The starting design is a nanobody (VHH) modelled against a mostly helical surface of a periplasmic protein from Prevotella.

Target sequence: MKKIVLTMVALLSMNLAYAGSGIAAPADEAKVYDMSVNYRKLGMCLGLDYDQMDAVEMIHKRFCDDMMEAAAAEKDKQEELLQKAVLRDLRYMRAVLDQRQYRKYQQLLNVTLRNRGLIK

Starting nanobody: QVQLQESGGGLVQAGGSLRLSCATSTHTSKIVIVAWFRQAPGKEREFVAVLLWSEDSADYANSVKNRFTISRDNAKNTVYLQMNSLKPEDTAVYYCAAFSERPSSEGPGSNFNWGQGTQVTVSS

Here is the predicted structure of the unmutated complex.
């Protein structure tokens, strides 16, 4: 398992580890939409400089808000809102990250979403 | 580096409007994002709005959505924040900030720069 993927998955899993062992709890649907992260550790994982860290935090906080909005929406709208949130987040991240950092970010995001059952 | 200068702040009654300006340096092709933040006394600086330069697309904090509009004027190298339906809780110092790429002659890297701020006061 790649060191970067293992580290970020462990961080995100520890933020949600007390919610389950990778199986989403049926009664806590909104909790799987909580994309909160430790930004210092995310920045270390991606190799961000201080200016990038500020930009990434701003972008990611917006993504977290979008995901919680999706969680609160009607079930038939949630997938659409999730897809829009992810696309917007990646559009801004591509703009502020270099190619290697962006690929790492995409990998971490995809693993997180898959582990939470939000994508296949 | 990109230099940022805010203007357009002032005193306005609730329900009123103001337009803030953020003048950028002459090298706007290096800008990636311009954002507005605000800071009320005793509170942390909070996000207001952001413009993605290459796509001319905008996003907003929920507290200002549908009341504020961020835009730019390419000819003037200026970003605006149009603030309508102002409320006393909008009272703050408003800062523009820009994330930019360094010129290639200076090597790889980035800058996230802040303006000096402009005071907006909304009376009830």
């Amino acid at each position: 398992m790649k060191k970067i993927v293992l580290t970020m998955v462990a961080l995100l899993s520890m933020n949600l580890a007390y919610a389950g062992s990778g199986i989403a709890a049926p009664a806590d649907e909104a909790k799987v939409y909580d994309m909160s992260v430790n930004y210092r550790k995310l920045g270390m994982c991606l190799g961000l400089d201080y200016d990038q860290m500020d930009a990434v935090e701003m972008i990611h906080k917006r993504f977290c808000d979008d995901m919680m909005e999706a969680a609160a929406a009607e079930k038939d709208k949630q997938e659409e809102l999730l897809q829009k949130a992810v696309l917007r987040d990646l559009r801004y991240m591509r703009a502020v990250l270099d190619q290697r950092q962006y690929r790492k970010y995409q990998q971490l995001l995809n693993v997180t979403l898959r582990n939470r059952g939000l994508i296949k | 580096q990109v230099q940022l200068q805010e203007s357009g702040g002032g005193l306005v009654q609730a329900g009123g409007s103001l337009r803030l300006s953020c003048a950028t340096s002459t090298h706007t092709s290096k800008i990636v994002i311009v954002a507005w933040f605000r800071q009320a006394p005793g509170k942390e600086r909070e996000f207001v709005a952001v413009l993605l330069w290459s796509e001319d697309s905008a996003d907003y904090a929920n507290s200002v959505k549908n009341r504020f509009t961020i835009s730019r004027d390419n000819a003037k190298n200026t970003v605006y924040l149009q603030m309508n339906s102002l409320k006393p809780e909008d009272t703050a110092v408003y800062y523009c900030a820009a994330f930019s790429e360094r010129p290639s002659s200076e090597g790889p890297g980035s800058n996230f720069n802040w303006g000096q701020g402009t005071q907006v006061t909304v009376s009830s």

Residues are numbered sequentially along each chain, not by an antibody scheme. All structures and binding outcomes here are computational estimates, and none has been measured.

In CDR1, the binder's V32 rests on target A95, and I33 lies against target M58, Y92 and V96. Framework residues F37 and F47 cover the target's M58 and R62 respectively, while the backbone of binder Y60 hydrogen-bonds to R62. In CDR2, V50 and L52 meet target Y92, and E55 and D59 form salt bridges with target R91 and R88. In CDR3, F99 lies across target D51, Q52, A55 and V96, and F112 contacts target D51 and D54. Every swap is made in the binder and compared with the running best, initially this design.

## Trial 1: I33F/F99Y

The paired swap I33F/F99Y is predicted to bind more weakly than the start. Both original residues contact target V96, and with both enlarged the binder has no reliable modelled position. Crowding is possible, but neither swap can be blamed individually.

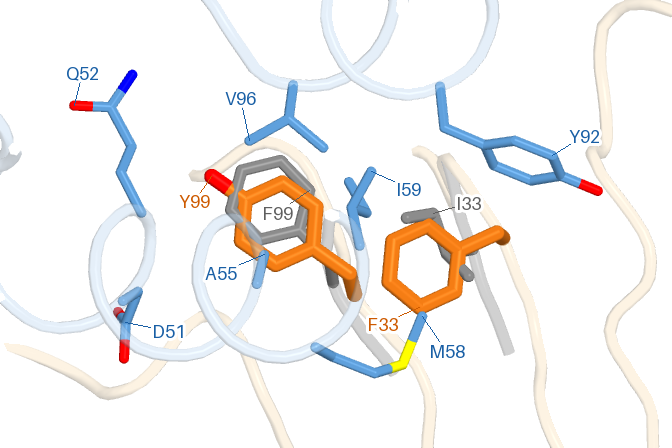
I33F/F99Y near target A55, M58, Y92 and V96, with old side chains gray, new ones orange and target residues blue. In every panel, a dashed line is a polar contact in that particular model; some don't hold up in repeat predictions, and the text doesn't count them.

## Trial 2: I33L

I33L alone scores far below the start. Isoleucine sits among target M58, Y92 and V96, whereas the leucine variant cannot be placed with confidence. The two are equally large and branch differently, which suggests that shape matters here.

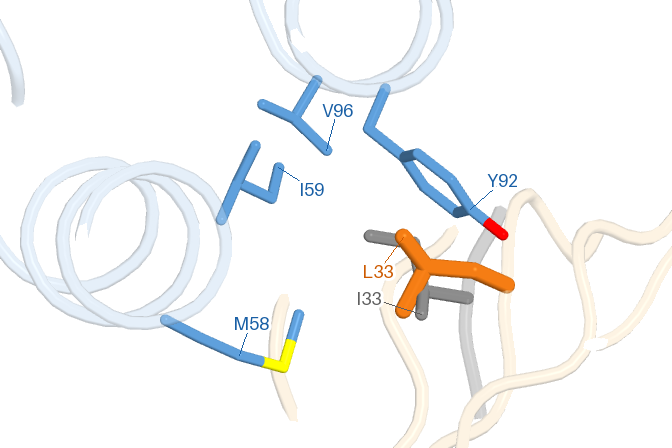
I33L beside target M58, I59, Y92 and V96.

## Trial 3: R102P

R102P, in CDR3, is predicted to diminish binding sharply, and the docking becomes uncertain. R102 has no lasting contact with the target, so contacts do not explain this. Proline restricts the backbone and may distort the loop carrying binder F99 and F112.

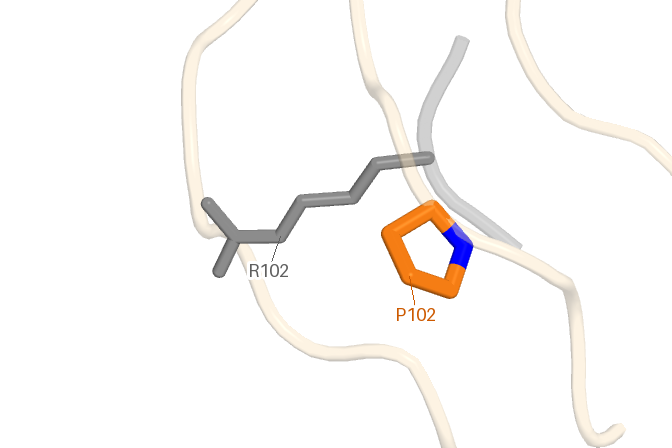
R102P, with no target residue near enough to be drawn.

## Trial 4: G109R

With G109R, also in CDR3, the design comes out ahead in the prediction and becomes the running best. Glycine makes no consistent contact, while arginine just reaches target D49 and D51. Attraction to these acids is a plausible cause, although the contact is faint. Elsewhere, binder E55 no longer lies closely against target R91 but keeps its salt bridge.

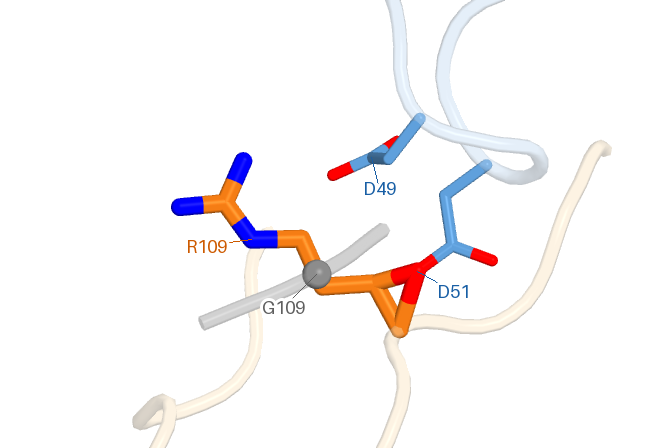
G109R near target D49 and D51, with the old binder superposed on the new pose.

## Trial 5: E55S

E55S scores far below the running best. Glutamate pairs with target R91, but the short, neutral serine holds no stable contact. Binder L52 gains contact with R91, apparently too little to make up for the salt bridge.

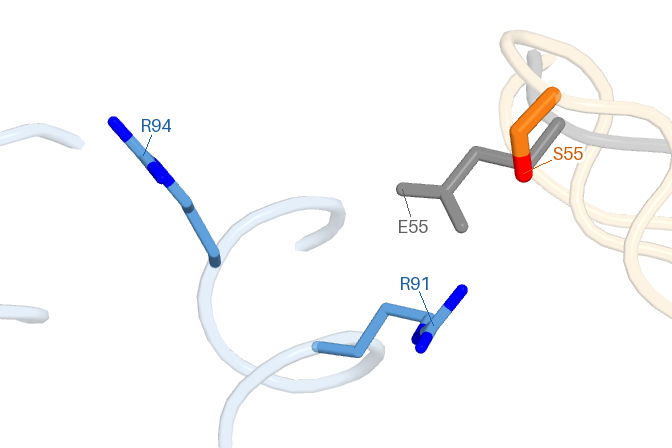
E55S alongside target R91 and R94.

## Trial 6: E55I

The prediction also puts E55I far behind. Isoleucine rests against target R91, as binder L52 now does, but the salt bridge is gone, along with a hydrogen bond from binder S57 to R91. Nonpolar contact seems a poor substitute for a negative charge here.

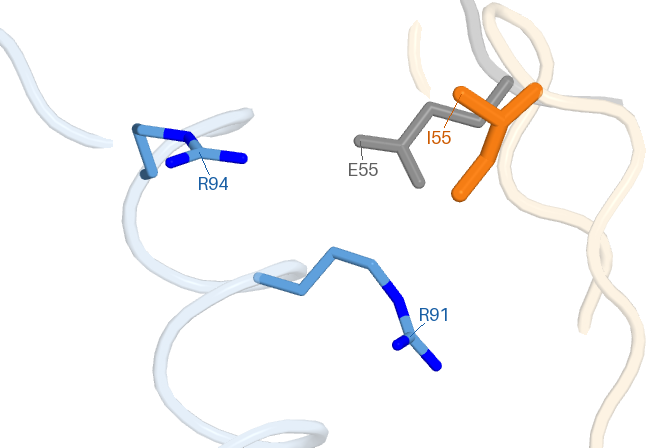
E55I next to target R91 and R94.

## Trial 7: F99L

F99L is predicted to be very harmful. Phenylalanine spans target Q52, A55 and V96 in the running best, and with leucine no dependable binding arrangement emerges. A smaller, branched side chain may not cover this patch as a flat ring does.

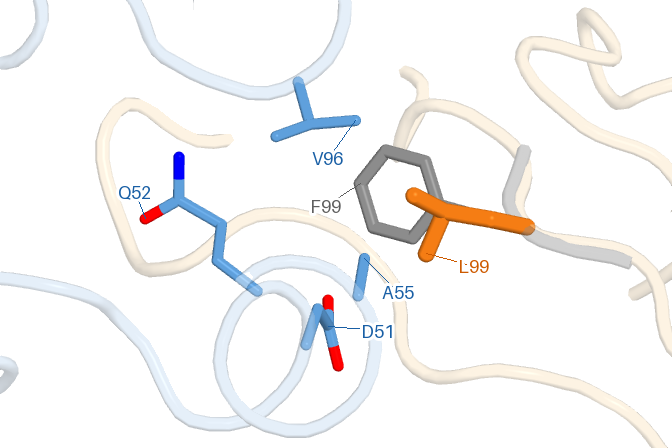
F99L near target D51, Q52, A55 and V96, with the variant overlaid on the earlier pose.

## Trial 8: L52I

The L52I variant is predicted to bind much more weakly. Leucine leans on target Y92, while isoleucine leaves the complex poorly defined. Moving the branch closer to the backbone may spoil the fit against that ring or the shape of CDR2.

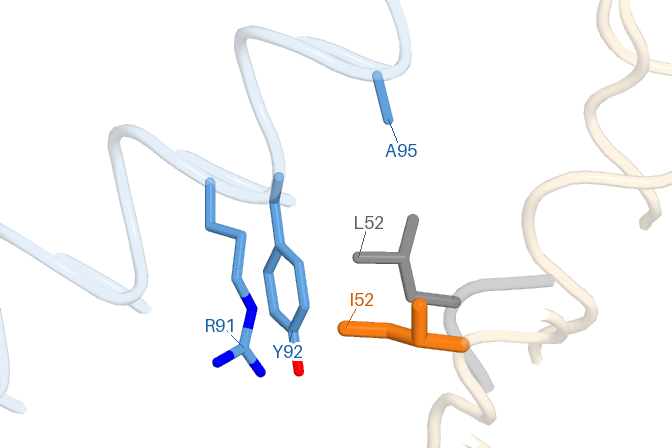
L52I beside target R91, Y92 and A95.

## Trial 9: F99Y

F99Y, now on its own, scores below the running best. Tyrosine keeps the contacts with target Q52, A55 and V96 and adds a hydrogen bond to the V96 backbone, so no lost contact accounts for the decline. The hydroxyl may cost more to strip of water than its new bond returns.

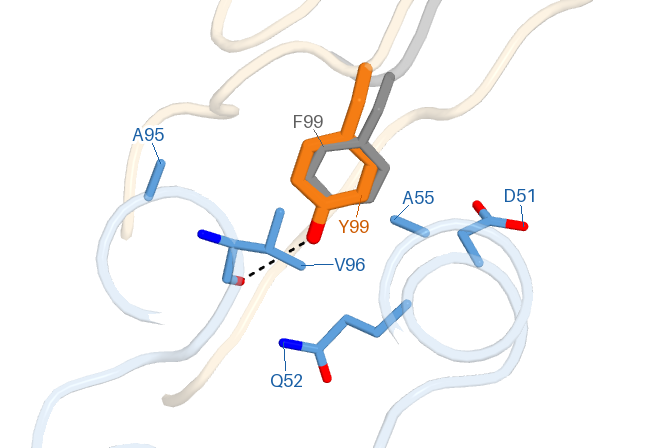
F99Y among target D51, Q52, A55, A95 and V96.

## Trial 10: D59E

D59E falls far behind in the prediction. Aspartate forms a salt bridge with target R88 and a hydrogen bond to target Y92, touching both side chains, but the glutamate variant finds no trustworthy pose. Since the charge is unchanged, the extra length may be awkward in this particular arrangement of CDR2.

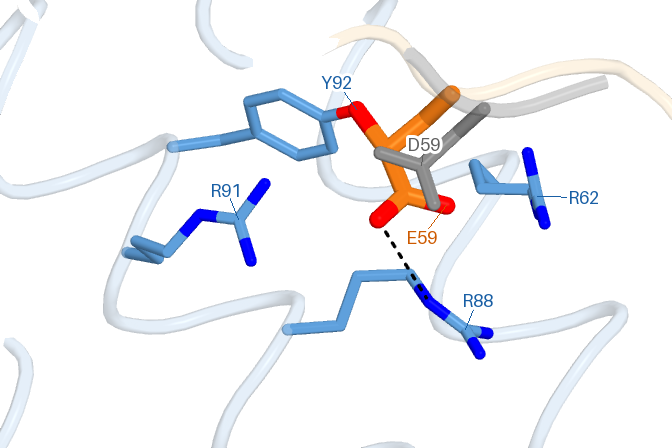
D59E near target R62, R88, R91 and Y92.

## Trial 11: I33A

I33A is predicted to diminish binding greatly. In the running best, isoleucine contacts target Y92, and trimming it to alanine leaves the binder's placement in doubt. Together with I33L, this suggests that the site needs both the bulk and the shape of isoleucine.

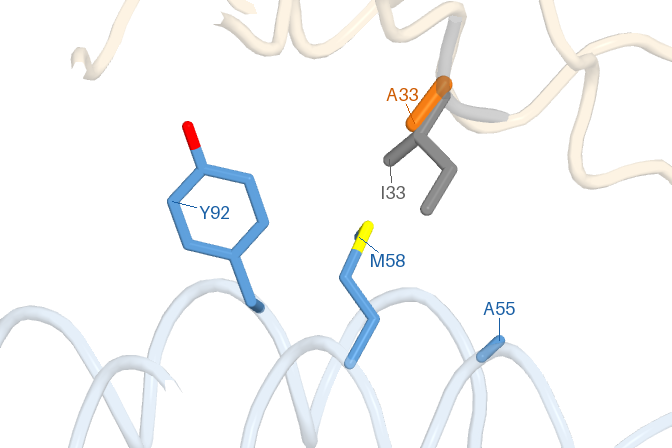
I33A near target A55, M58 and Y92, with the variant superposed on the earlier pose.

## Trial 12: V32I/E101K

V32I/E101K is predicted to bind more tightly, and both swaps join G109R in the running best. I32 rests on target A95 as valine did. E101 has no persistent contact, whereas K101 grazes target A95, V96 and L97. Lysine may suit the backbone carbonyls at this helix end, or isoleucine may cover A95 better, but the two contributions cannot be separated.

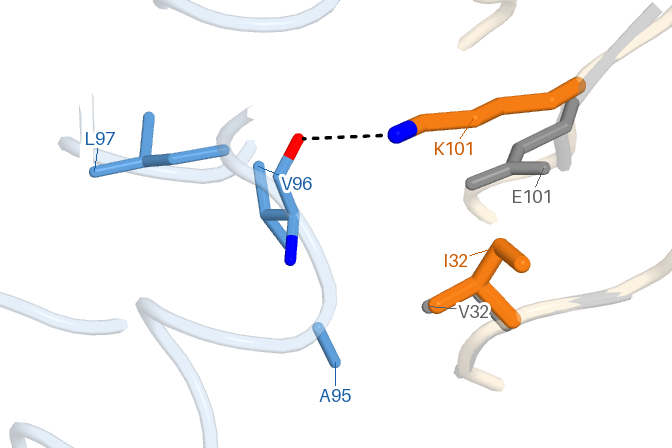
V32I/E101K beside target A95, V96 and L97.

## Trial 13: S57Y

S57Y, in CDR2, scores about level with the running best and is not kept. Serine only brushes target R91 and Y92. Tyrosine lies against both, reaches target R88 and forms a backbone hydrogen bond with Y92, yet this broader contact brings no predicted gain.

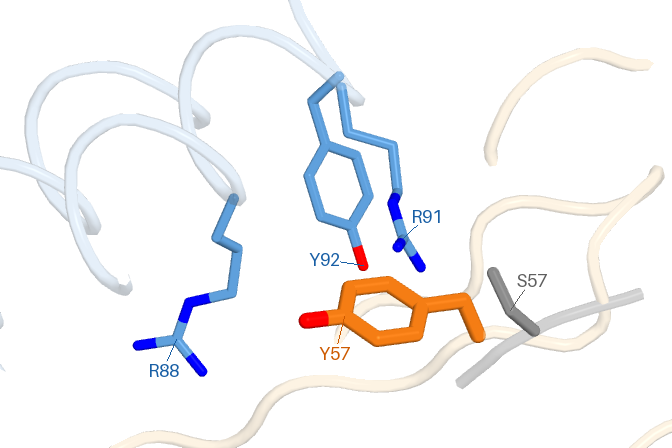
S57Y among target R88, R91 and Y92.

## Trial 14: S57L

S57L is predicted to boost binding and is carried forward. Leucine turns serine's glancing contact into close packing with target R91 and Y92, plus the backbone hydrogen bond to Y92. Meanwhile, binder D59 leaves Y92, pairs with target R62 and approaches the like-charged target D66. Tyrosine made similar contacts without benefit, so leucine's advantage may lie in its compact, nonpolar shape.

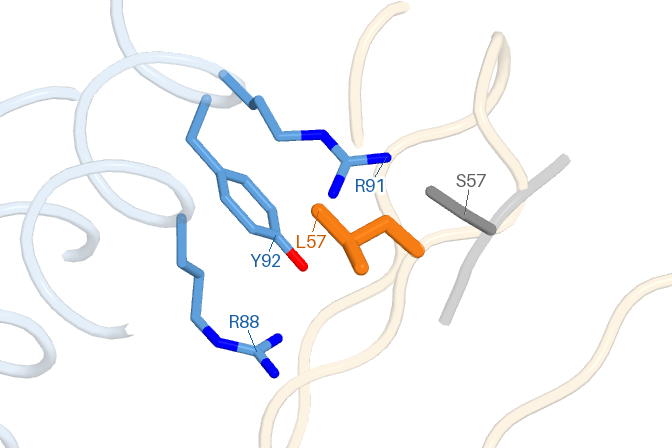
S57L against target R88, R91 and Y92.

## Trial 15: E55D

E55D is predicted to be harmless, with no clear gain, so glutamate stays. Aspartate preserves the salt bridge to target R91, although it and binder L52 no longer press against that arginine. Set beside the serine and isoleucine results, this points to charge as the main requirement.

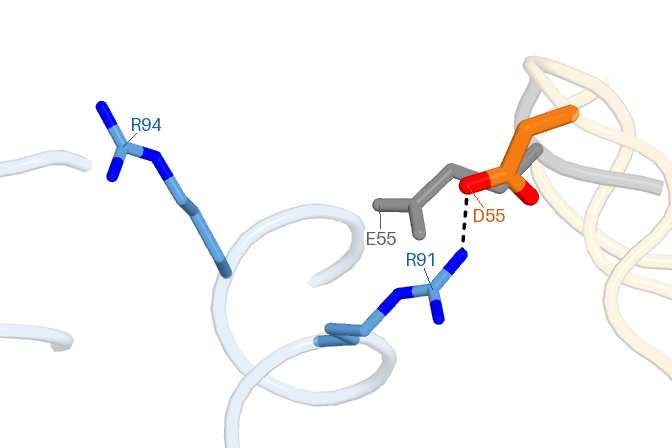
E55D facing target R91 and R94.

## Trial 16: F99I/F112K

The F99I/F112K variant scores far below the running best, and its position on the target is unresolved. It removes both rings covering target D51 and A55, with F99 also reaching Q52 and V96, and F112 reaching D54. Lysine might seem suited to the nearby acids, but its own effect is unknown, and F99L showed that losing the ring at 99 can be enough for a large predicted loss.

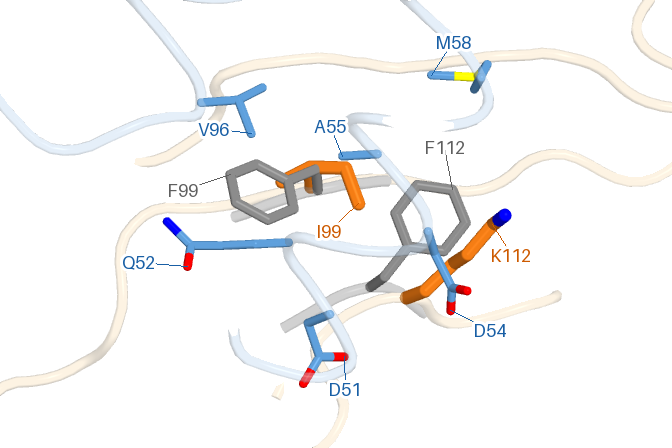
F99I/F112K near target D51, D54, A55 and V96, with the variant overlaid on the earlier pose.

## Trial 17: L52Y/D59S

L52Y/D59S is predicted to bind far more weakly, and the binder shifts. Leucine contacted target R91 and Y92, whereas tyrosine meets target I59, R62 and Y92 and hydrogen-bonds to the M58 backbone. Serine gives up aspartate's salt bridge and only skims R62. Binder I33 and V50 lose target Y92, and F47 loses R62. New links to Y92 from binder I32 and S54 apparently do not compensate, though either swap could be responsible.

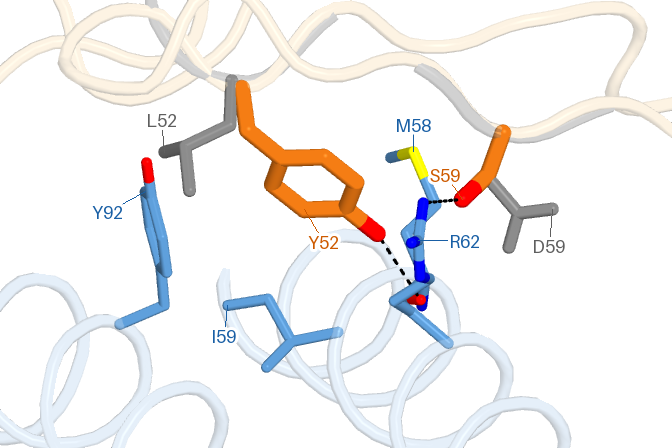
L52Y/D59S near target M58, I59, R62 and Y92, with the old binder superposed on the new pose.

## Trial 18: D59E

Repeated on the current running best, D59E leaves predicted binding about unchanged and is not adopted. Glutamate trades the salt bridge with target R62 for one with R88, touches Y92 and remains close to target D66. The contrast with trial 10 may arise because aspartate has already lost its hydrogen bond to Y92 in this background.

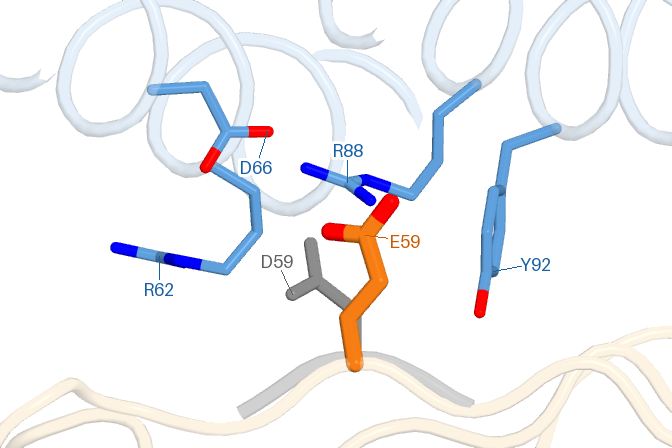
D59E among target R62, D66, R88 and Y92.

## The final design and what the target wants

The best design overall carries V32I/S57L/E101K/G109R. It is predicted to bind far more tightly than the start, and its interface is modelled with confidence.

Final nanobody: QVQLQESGGGLVQAGGSLRLSCATSTHTSKIIIVAWFRQAPGKEREFVAVLLWSEDLADYANSVKNRFTISRDNAKNTVYLQMNSLKPEDTAVYYCAAFSKRPSSEGPRSNFNWGQGTQVTVSS

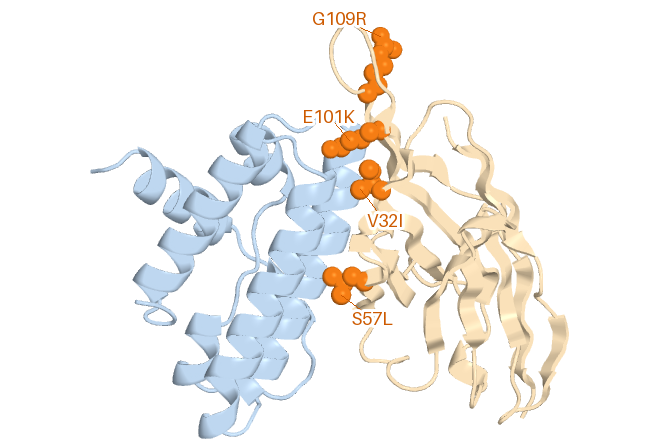
The whole final complex, with the target pale blue, the binder pale orange and side chains that differ from the start as orange spheres.

The predictions favor closely fitted nonpolar side chains around target M58, Y92 and V96: isoleucine at binder position 33, leucine at 52 and 57, and phenylalanine at 99. Binder F37, F47, V50 and F112 complete the modelled interface, though none was swapped alone.

They also favor complementary charges. Binder position 55 needs an acid, of either length, opposite target R91. An acid at 59 pairs with target R62 or R88, with aspartate the safer choice across backgrounds. Arginine at 109 suits the edge near target D49 and D51. I32 and K101 are supported as a pair, with K101 hydrogen-bonding to the backbone of target A95 and V96 in the final model.

The swaps to avoid, by these predictions, are those that reshape 33, 52 or 99, neutralize 55 or put proline at 102. Even exchanging leucine and isoleucine can be costly at this interface, and an added hydrogen bond or a broader contact does not guarantee tighter predicted binding.